# Fitting a minibinder to a Streptomyces nucleotide-sugar-binding protein

A phenylalanine sits on a target loop just beyond a strand, where both a helix and a strand of the binder meet it. The target is a nucleotide disphospho-sugar-binding domain-containing protein from an unclassified Streptomyces, and its partner is an 81-residue minibinder.

Target sequence: MPGGVHALTLAPPRTIAFFPRSFQRLPETVRAGEAHWVGPAIADRSFQGRWQRPEGGKPVLYVSLGSQFNRRPEFYRSCLQAFEGLGWHVVMSVGAEVAAAGLGSVGDGFEVHASVPQLDVLASATVFVTHGGMGSLMEALSLGVPVVVVAQMAEQRVNAGQVEQLGVGRHLPREQATAQALREAVQAVADDQRIADAVAGLRQEISEAGGAAAAADVVEKVLADTPMVTG

Starting binder: MLTPEQEALIERTFEALEAELERRLARARAGEDSPFERHAGEIPPVIEPLGEEAELLGLPVFRVRAAPSRDGSAAWRRARR

In silico complex, binder last:
Amino acid sequence: MPGGVHALTLAPPRTIAFFPRSFQRLPETVRAGEAHWVGPAIADRSFQGRWQRPEGGKPVLYVSLGSQFNRRPEFYRSCLQAFEGLGWHVVMSVGAEVAAAGLGSVGDGFEVHASVPQLDVLASATVFVTHGGMGSLMEALSLGVPVVVVAQMAEQRVNAGQVEQLGVGRHLPREQATAQALREAVQAVADDQRIADAVAGLRQEISEAGGAAAAADVVEKVLADTPMVTG
Amino acid sequence: MLTPEQEALIERTFEALEAELERRLARARAGEDSPFERHAGEIPPVIEPLGEEAELLGLPVFRVRAAPSRDGSAAWRRARR
């Protein structure tokens, strides 16, 4: 049958966004009632293995530039310099190629890996130095972890703007990410009660948004609003 | 063109939604009243990644709409790009 089947009786399309409404760019341009911000749908990843936090109770810093534009050995060396003597435990996920090449001498208090069970590390992290990919940001923010974004591409720079607008972290432009700037940004983010409060608020918003369950409610609503076809 | 990292986010986001829909369908088949039971197969919901803005920024955004189907048996469908 040609596609003339009941087009005038079909429910209008609905948009489901898997991030919190606060993270929406230009929300005033989104038509009311047609968009549903359900927050991220974060699945269990225990199949990736486990990460064990070292004894001693030090704050944990997690560093990752994601999987796409992560061949940045000079950046990781700057992190080693920046966080030496910080008194934190630093976990760095540097990708297979950089891990295989090595970063030279790695001091006590650092773990350098090709990859890690990221959610497991983030559950213990005080600050996350991230490229700012949407997936990594949603994971960190849902776990109450403020961020320092060192963007590697345009999408991540847009996300960094939202991070700063919401007050849940800072953007450190890649070309300004010296060891001194990295250390200062991490300390500033860790010590700022306003950022802690904003992150807690966003975590609550994400928790209330409903994730995959709320998204499924939208799917059911589209179906429920569609008249039955008789015949 | 999305990066592999961006595509993976979209894929695992859809998989999480699909898992929830499958759970709800199972409950409906066990006796719960559900739109999936009343409408199954004729005009299923079609779930698709949202167009060019989602692709430019890699955002996990989907559009859901009802669309006619000749298959007659699917509870929902995924449109692919």

That phenylalanine is F18, and nearby lies a target helix bearing A216, V219 and L223. All structures and outcomes here are computed predictions, plausible but never checked by measurement.

## The first helix and the pairing strand

Binder L17, in the first helix, nestles against target F18, A215, A216 and V219. What does L17K do?

Result: The predicted effect is strongly negative, and the edit is dropped. The variant cannot be placed reliably on the target, probably because burying a charge in this nonpolar patch is costly.

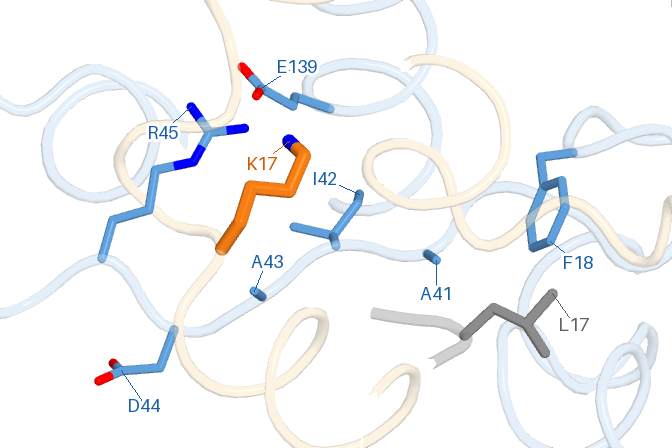
L17K laid onto the earlier pose, with the old side chain gray, the new one orange and target residues, including F18, R45 and E139, blue. Dashes in these pictures mark polar contacts in a single prediction; the description keeps to bonds found in a majority of the models.

Binder V61, on the second strand, which pairs with the target's strand, touches target A17 and F19. Does the extra carbon of V61I matter?

Result: The variant performs about the same in silico, so valine stays. Isoleucine also reaches target T15, while binder H39 loses its hydrogen bond to the backbone of target L223. Either branched side chain seems to fit.

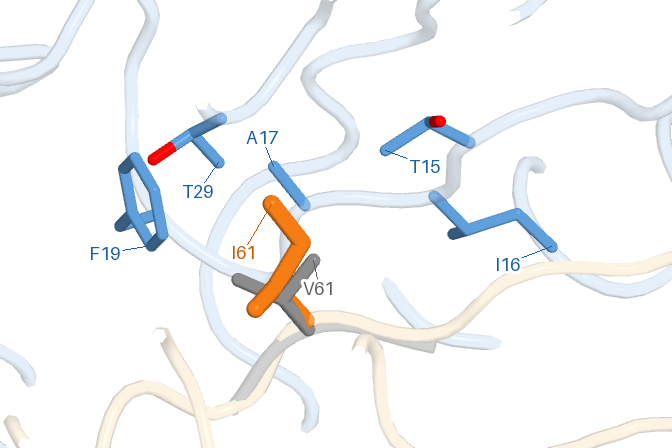
V61I beside target T15, A17 and F19.

## Along the binder's helices

Binder H39, in the second helix, makes that hydrogen bond and leans on target L223 and M228. What follows when H39G removes the side chain?

Result: The predicted effect is neutral, and histidine is retained. Glycine only grazes L223, suggesting that the histidine's contacts are dispensable.

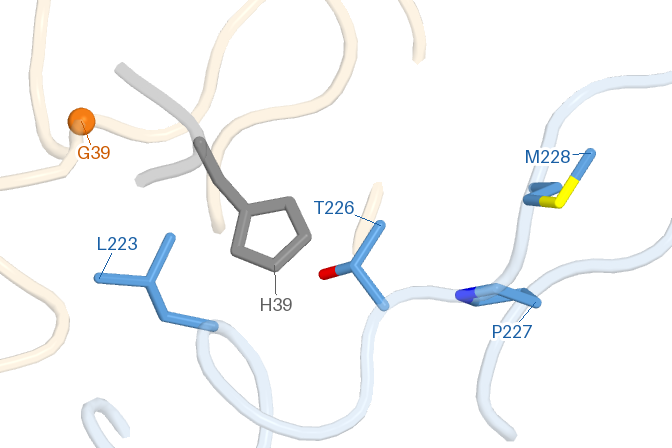
H39G near target L223, T226 and M228.

Binder A16, in the first helix, brushes target A41 and A212. How does A16S, which adds a hydroxyl, fare?

Result: It ties in silico and is set aside. Serine skims the same residues plus target A43, and binder R12 loses its salt bridge to target E139 at no evident cost.

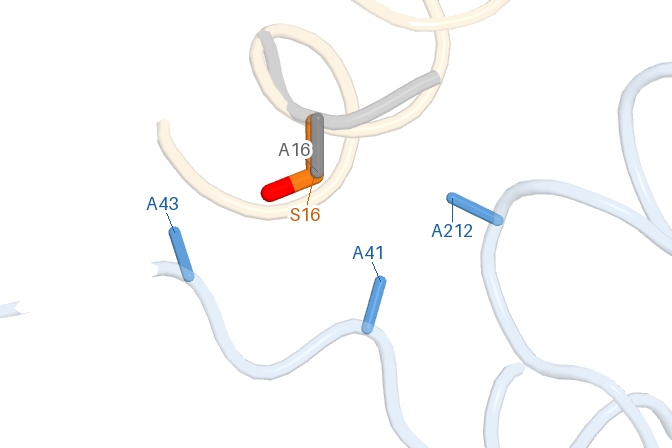
A16S with target A41, A43 and A212.

Binder L21, a helical turn beyond L17, rests on target A216 and V219. What happens with the shorter side chain of L21A?

Result: The variant underperforms in silico, so leucine stays. Alanine keeps no stable target contact and is probably too short to cover this hydrophobic face.

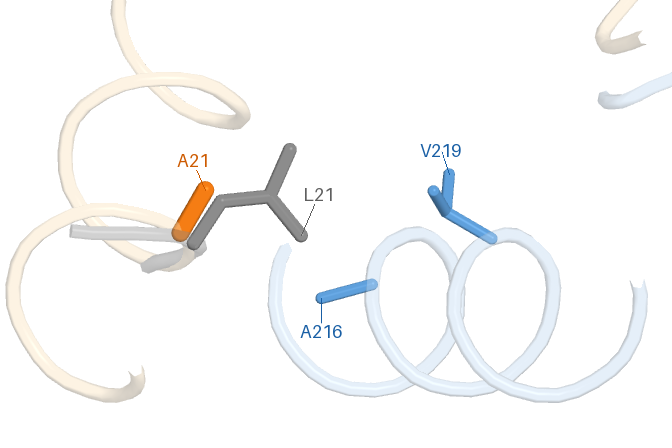
L21A opposite target A216 and V219.

Binder P4 begins the first helix, against target loop residue Q68. What does the aromatic ring of P4F bring?

Result: Little changes in the prediction, and proline remains. Phenylalanine still touches Q68 and adds a hydrogen bond to it through its backbone, without apparent benefit.

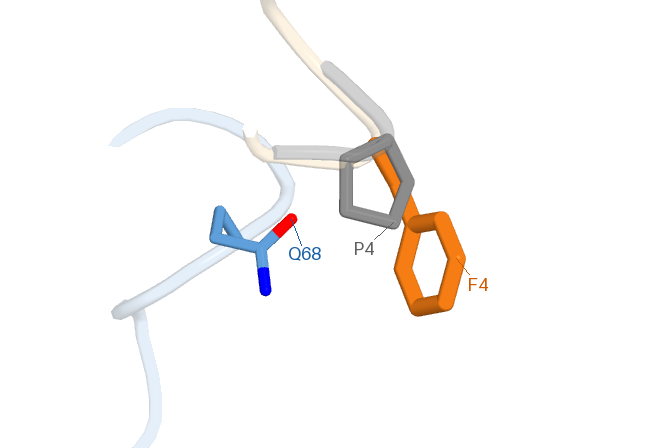
P4F next to target Q68.

## The second strand

Binder P68, at the far end of the second strand, contacts target V5. How does the charged replacement P68E do?

Result: It comes out level in silico and is not kept. Glutamate finds no lasting partner and packing shifts elsewhere, so the V5 contact appears nonessential.

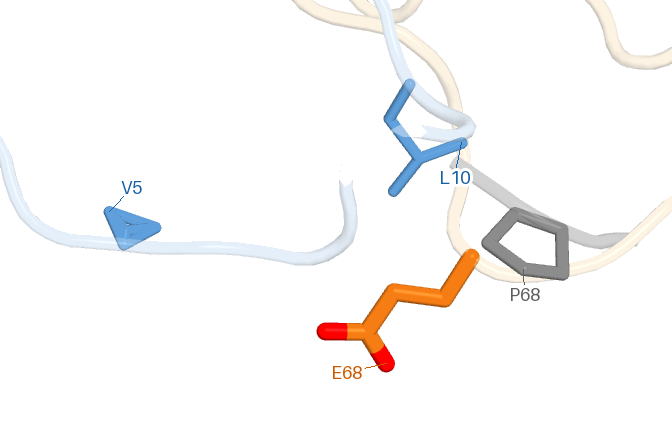
P68E with target V5 and L10.

Binder V64 shares a backbone hydrogen bond with target R14 and sits among target I16, V219 and V222. What is the effect of V64S?

Result: The predicted effect is negative, and valine is retained. Serine preserves the hydrogen bond but loses the packing. Strand pairing apparently needs support here from a nonpolar side chain bridging the target's strand and helix.

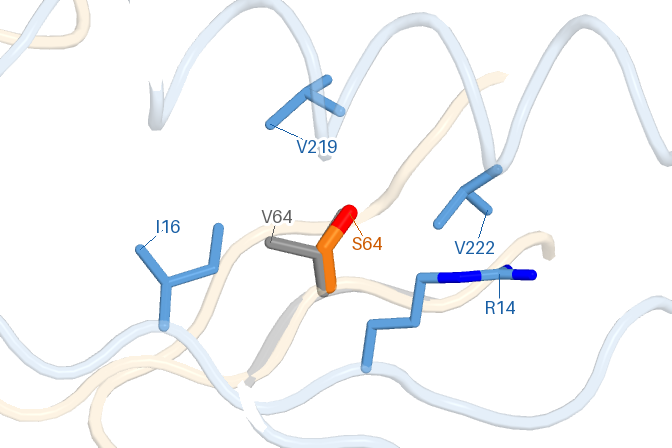
V64S among target R14, I16, V219 and V222.

## Facing the target's loops and helices

Binder L9, in the first helix, lies against target M134 and G135. How does the polar edit L9Q fare?

Result: The prediction hardly moves, and leucine stays. Glutamine touches both only lightly, while the hydrogen bond from binder E5 to the target S67 side chain and the R12 salt bridge disappear. This spot seems less dependent on hydrophobic packing than position 64.

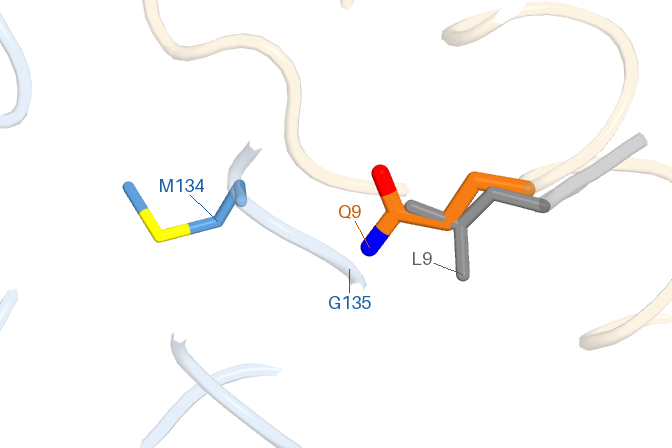
L9Q beside target M134 and G135.

Binder P45, in the first strand, meets target V219 and L223. Does P45V, introducing a residue common in strands, change anything?

Result: The variant matches the best design so far in silico and is not adopted. Valine covers the same residues, so either compact nonpolar side chain probably serves.

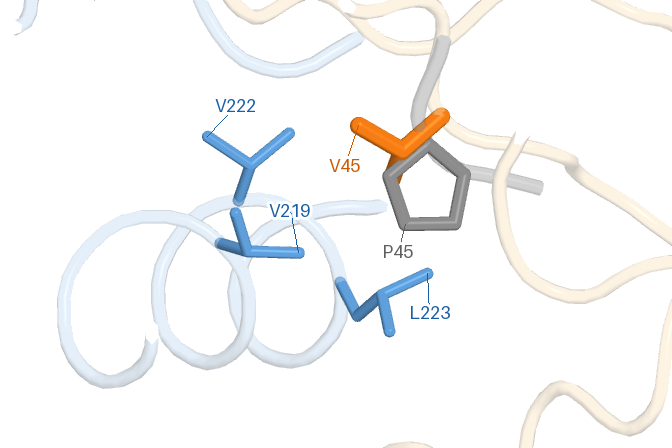
P45V against target V219, V222 and L223.

Binder R38, in the second helix, only just reaches target M228. What comes of R38K?

Result: The predicted effect is negligible, leaving arginine in place. Lysine keeps both the charge and the glancing contact, which likely explains the tie.

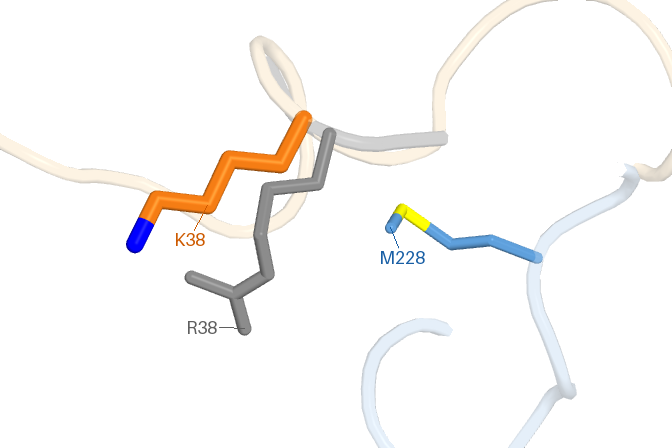
R38K near target M228.

Binder P4 still rests on target Q68. How does P4Y compare?

Result: It is neutral in silico, and proline remains. Tyrosine makes a backbone hydrogen bond to Q68 but gives up the packing. Neither aromatic ring seems to offer anything over proline.

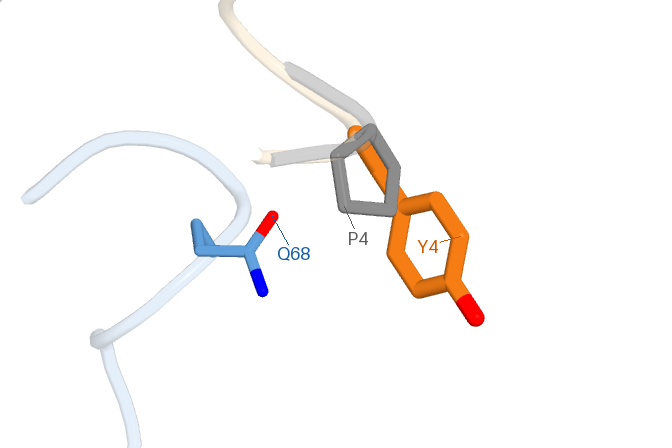
P4Y next to target Q68.

## The strands and their surroundings

Binder P44, in the first strand, has no consistent target contact. What does P44V do?

Result: The variant outperforms in silico and becomes the best design so far. Valine merely grazes target L223. Elsewhere, binder E5, A16 and P35 gain packing against target Q68, A41 and E220, respectively, while the R12 salt bridge is lost and binder I43 loosens from target T226.

These contacts do not clearly explain the gain. Valine may suit the strand better, since proline restricts the backbone and lacks an amide hydrogen. If so, the benefit is local, because the same swap at position 45 is neutral.

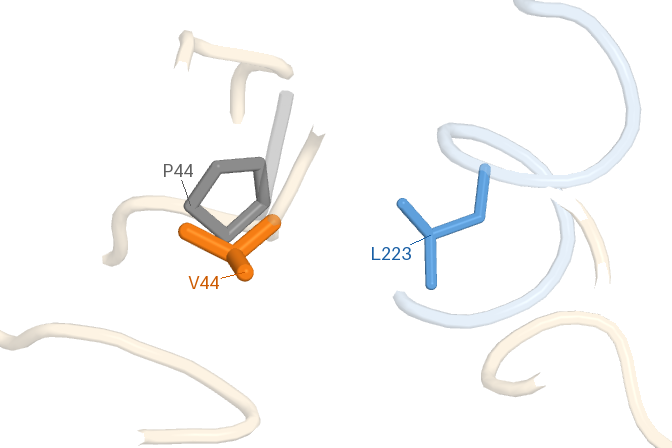
P44V near target L223.

Binder A67, in the second strand, also lacks a regular target partner. With V44 in place, what does A67T do?

Result: No real change is predicted, so alanine stays. Threonine generally suits strands, but it makes no sustained contact either.

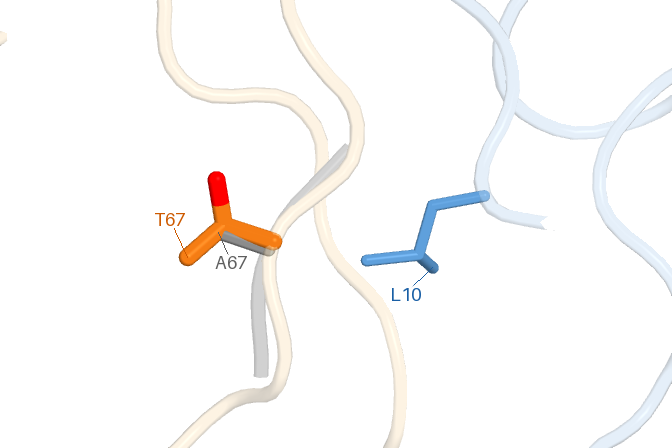
A67T with target L10.

Binder I43, in the first strand, now only skims target L223 and T226. Does the different branching of I43L matter?

Result: The two designs are about even in silico, and isoleucine is retained. Leucine settles against target L10 and T226, but binder A66 loses its packing with T226, as does E5 with target Q68. The changes may cancel out.

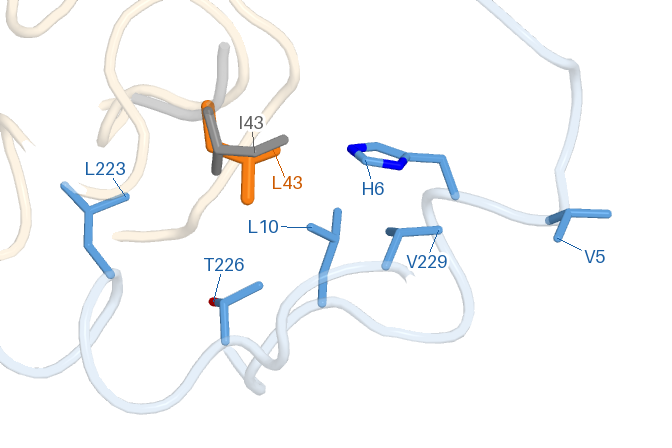
I43L among target L10, L223 and T226.

Binder A54, in the loop between the strands, makes no persistent target contact. What happens with A54P?

Result: The predicted effect is positive, making P44V/A54P the best design so far. Proline itself stays clear of the target, but binder E55 and L56 now lie against target P27, and binder V61 reaches target L26. The packing that E5 and A16 gained earlier is lost. Proline may stiffen the loop in a shape that presents its neighbours to the target.

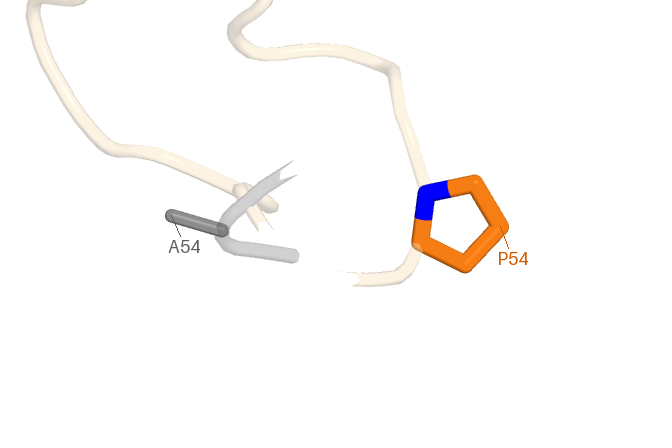
A54P, with the earlier binder laid onto the variant's pose and no target residue close enough to draw.

Back in the first helix, binder E20 lies along target A212, A213 and A216. How does the uncharged methionine of E20M fare?

Result: The predicted effect is neutral, and glutamate stays. Methionine covers the same alanines, which suggests that glutamate's carbon stem already supplies the packing they need.

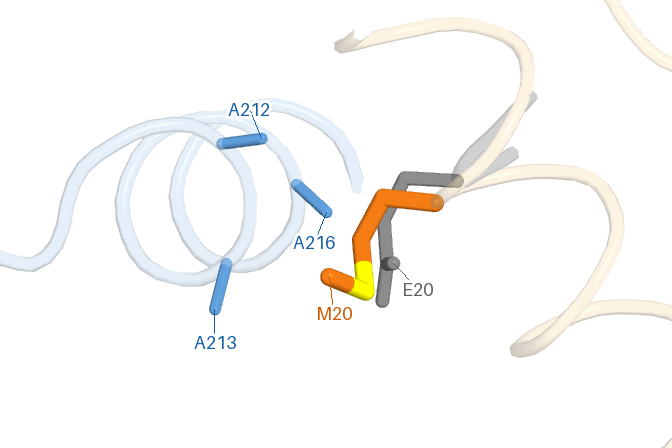
E20M over target A212, A213 and A216.

## What the target wants from a binder

The overall best design carries P44V/A54P and outperforms the starting binder in silico by a large margin.

Final binder: MLTPEQEALIERTFEALEAELERRLARARAGEDSPFERHAGEIVPVIEPLGEEPELLGLPVFRVRAAPSRDGSAAWRRARR

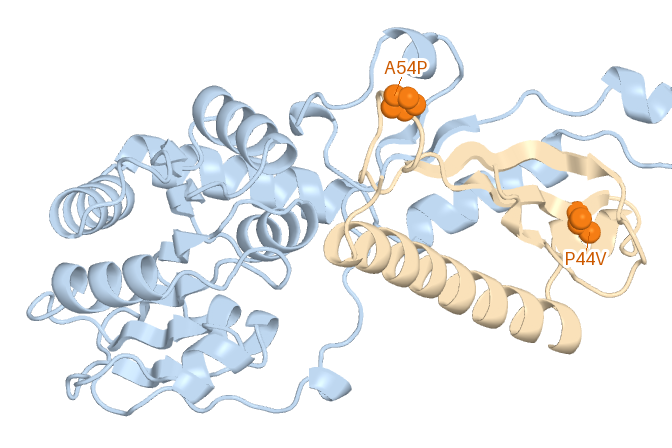
The whole final complex, with the target pale blue, the binder pale orange and the P44V/A54P side chains as orange spheres.

The predictions favor a hydrophobic core built around target V219. Binder L17 and L21 cover the target helix, L17 also reaches F18, and binder V64 spans target I16, V219 and V222. They argue against a charge at 17, a truncated side chain at 21 and a small polar one at 64.

Around that core, binder P60, F62 and V64 pair through their backbones with target F18, I16 and R14. Binder R24 forms salt bridges with target D217 and E220, and binder E5 hydrogen-bonds to target S67 and H131, although no edit tests these two side chains directly. Binder positions 4, 9, 16, 20, 38, 39, 43, 45, 61, 67 and 68 tolerate the replacements tried, and an added contact there is no guarantee of a gain.

With the core intact, the predictions favor residues that probably set the binder's own shape: valine at 44 in the first strand and proline at 54 in the loop that follows.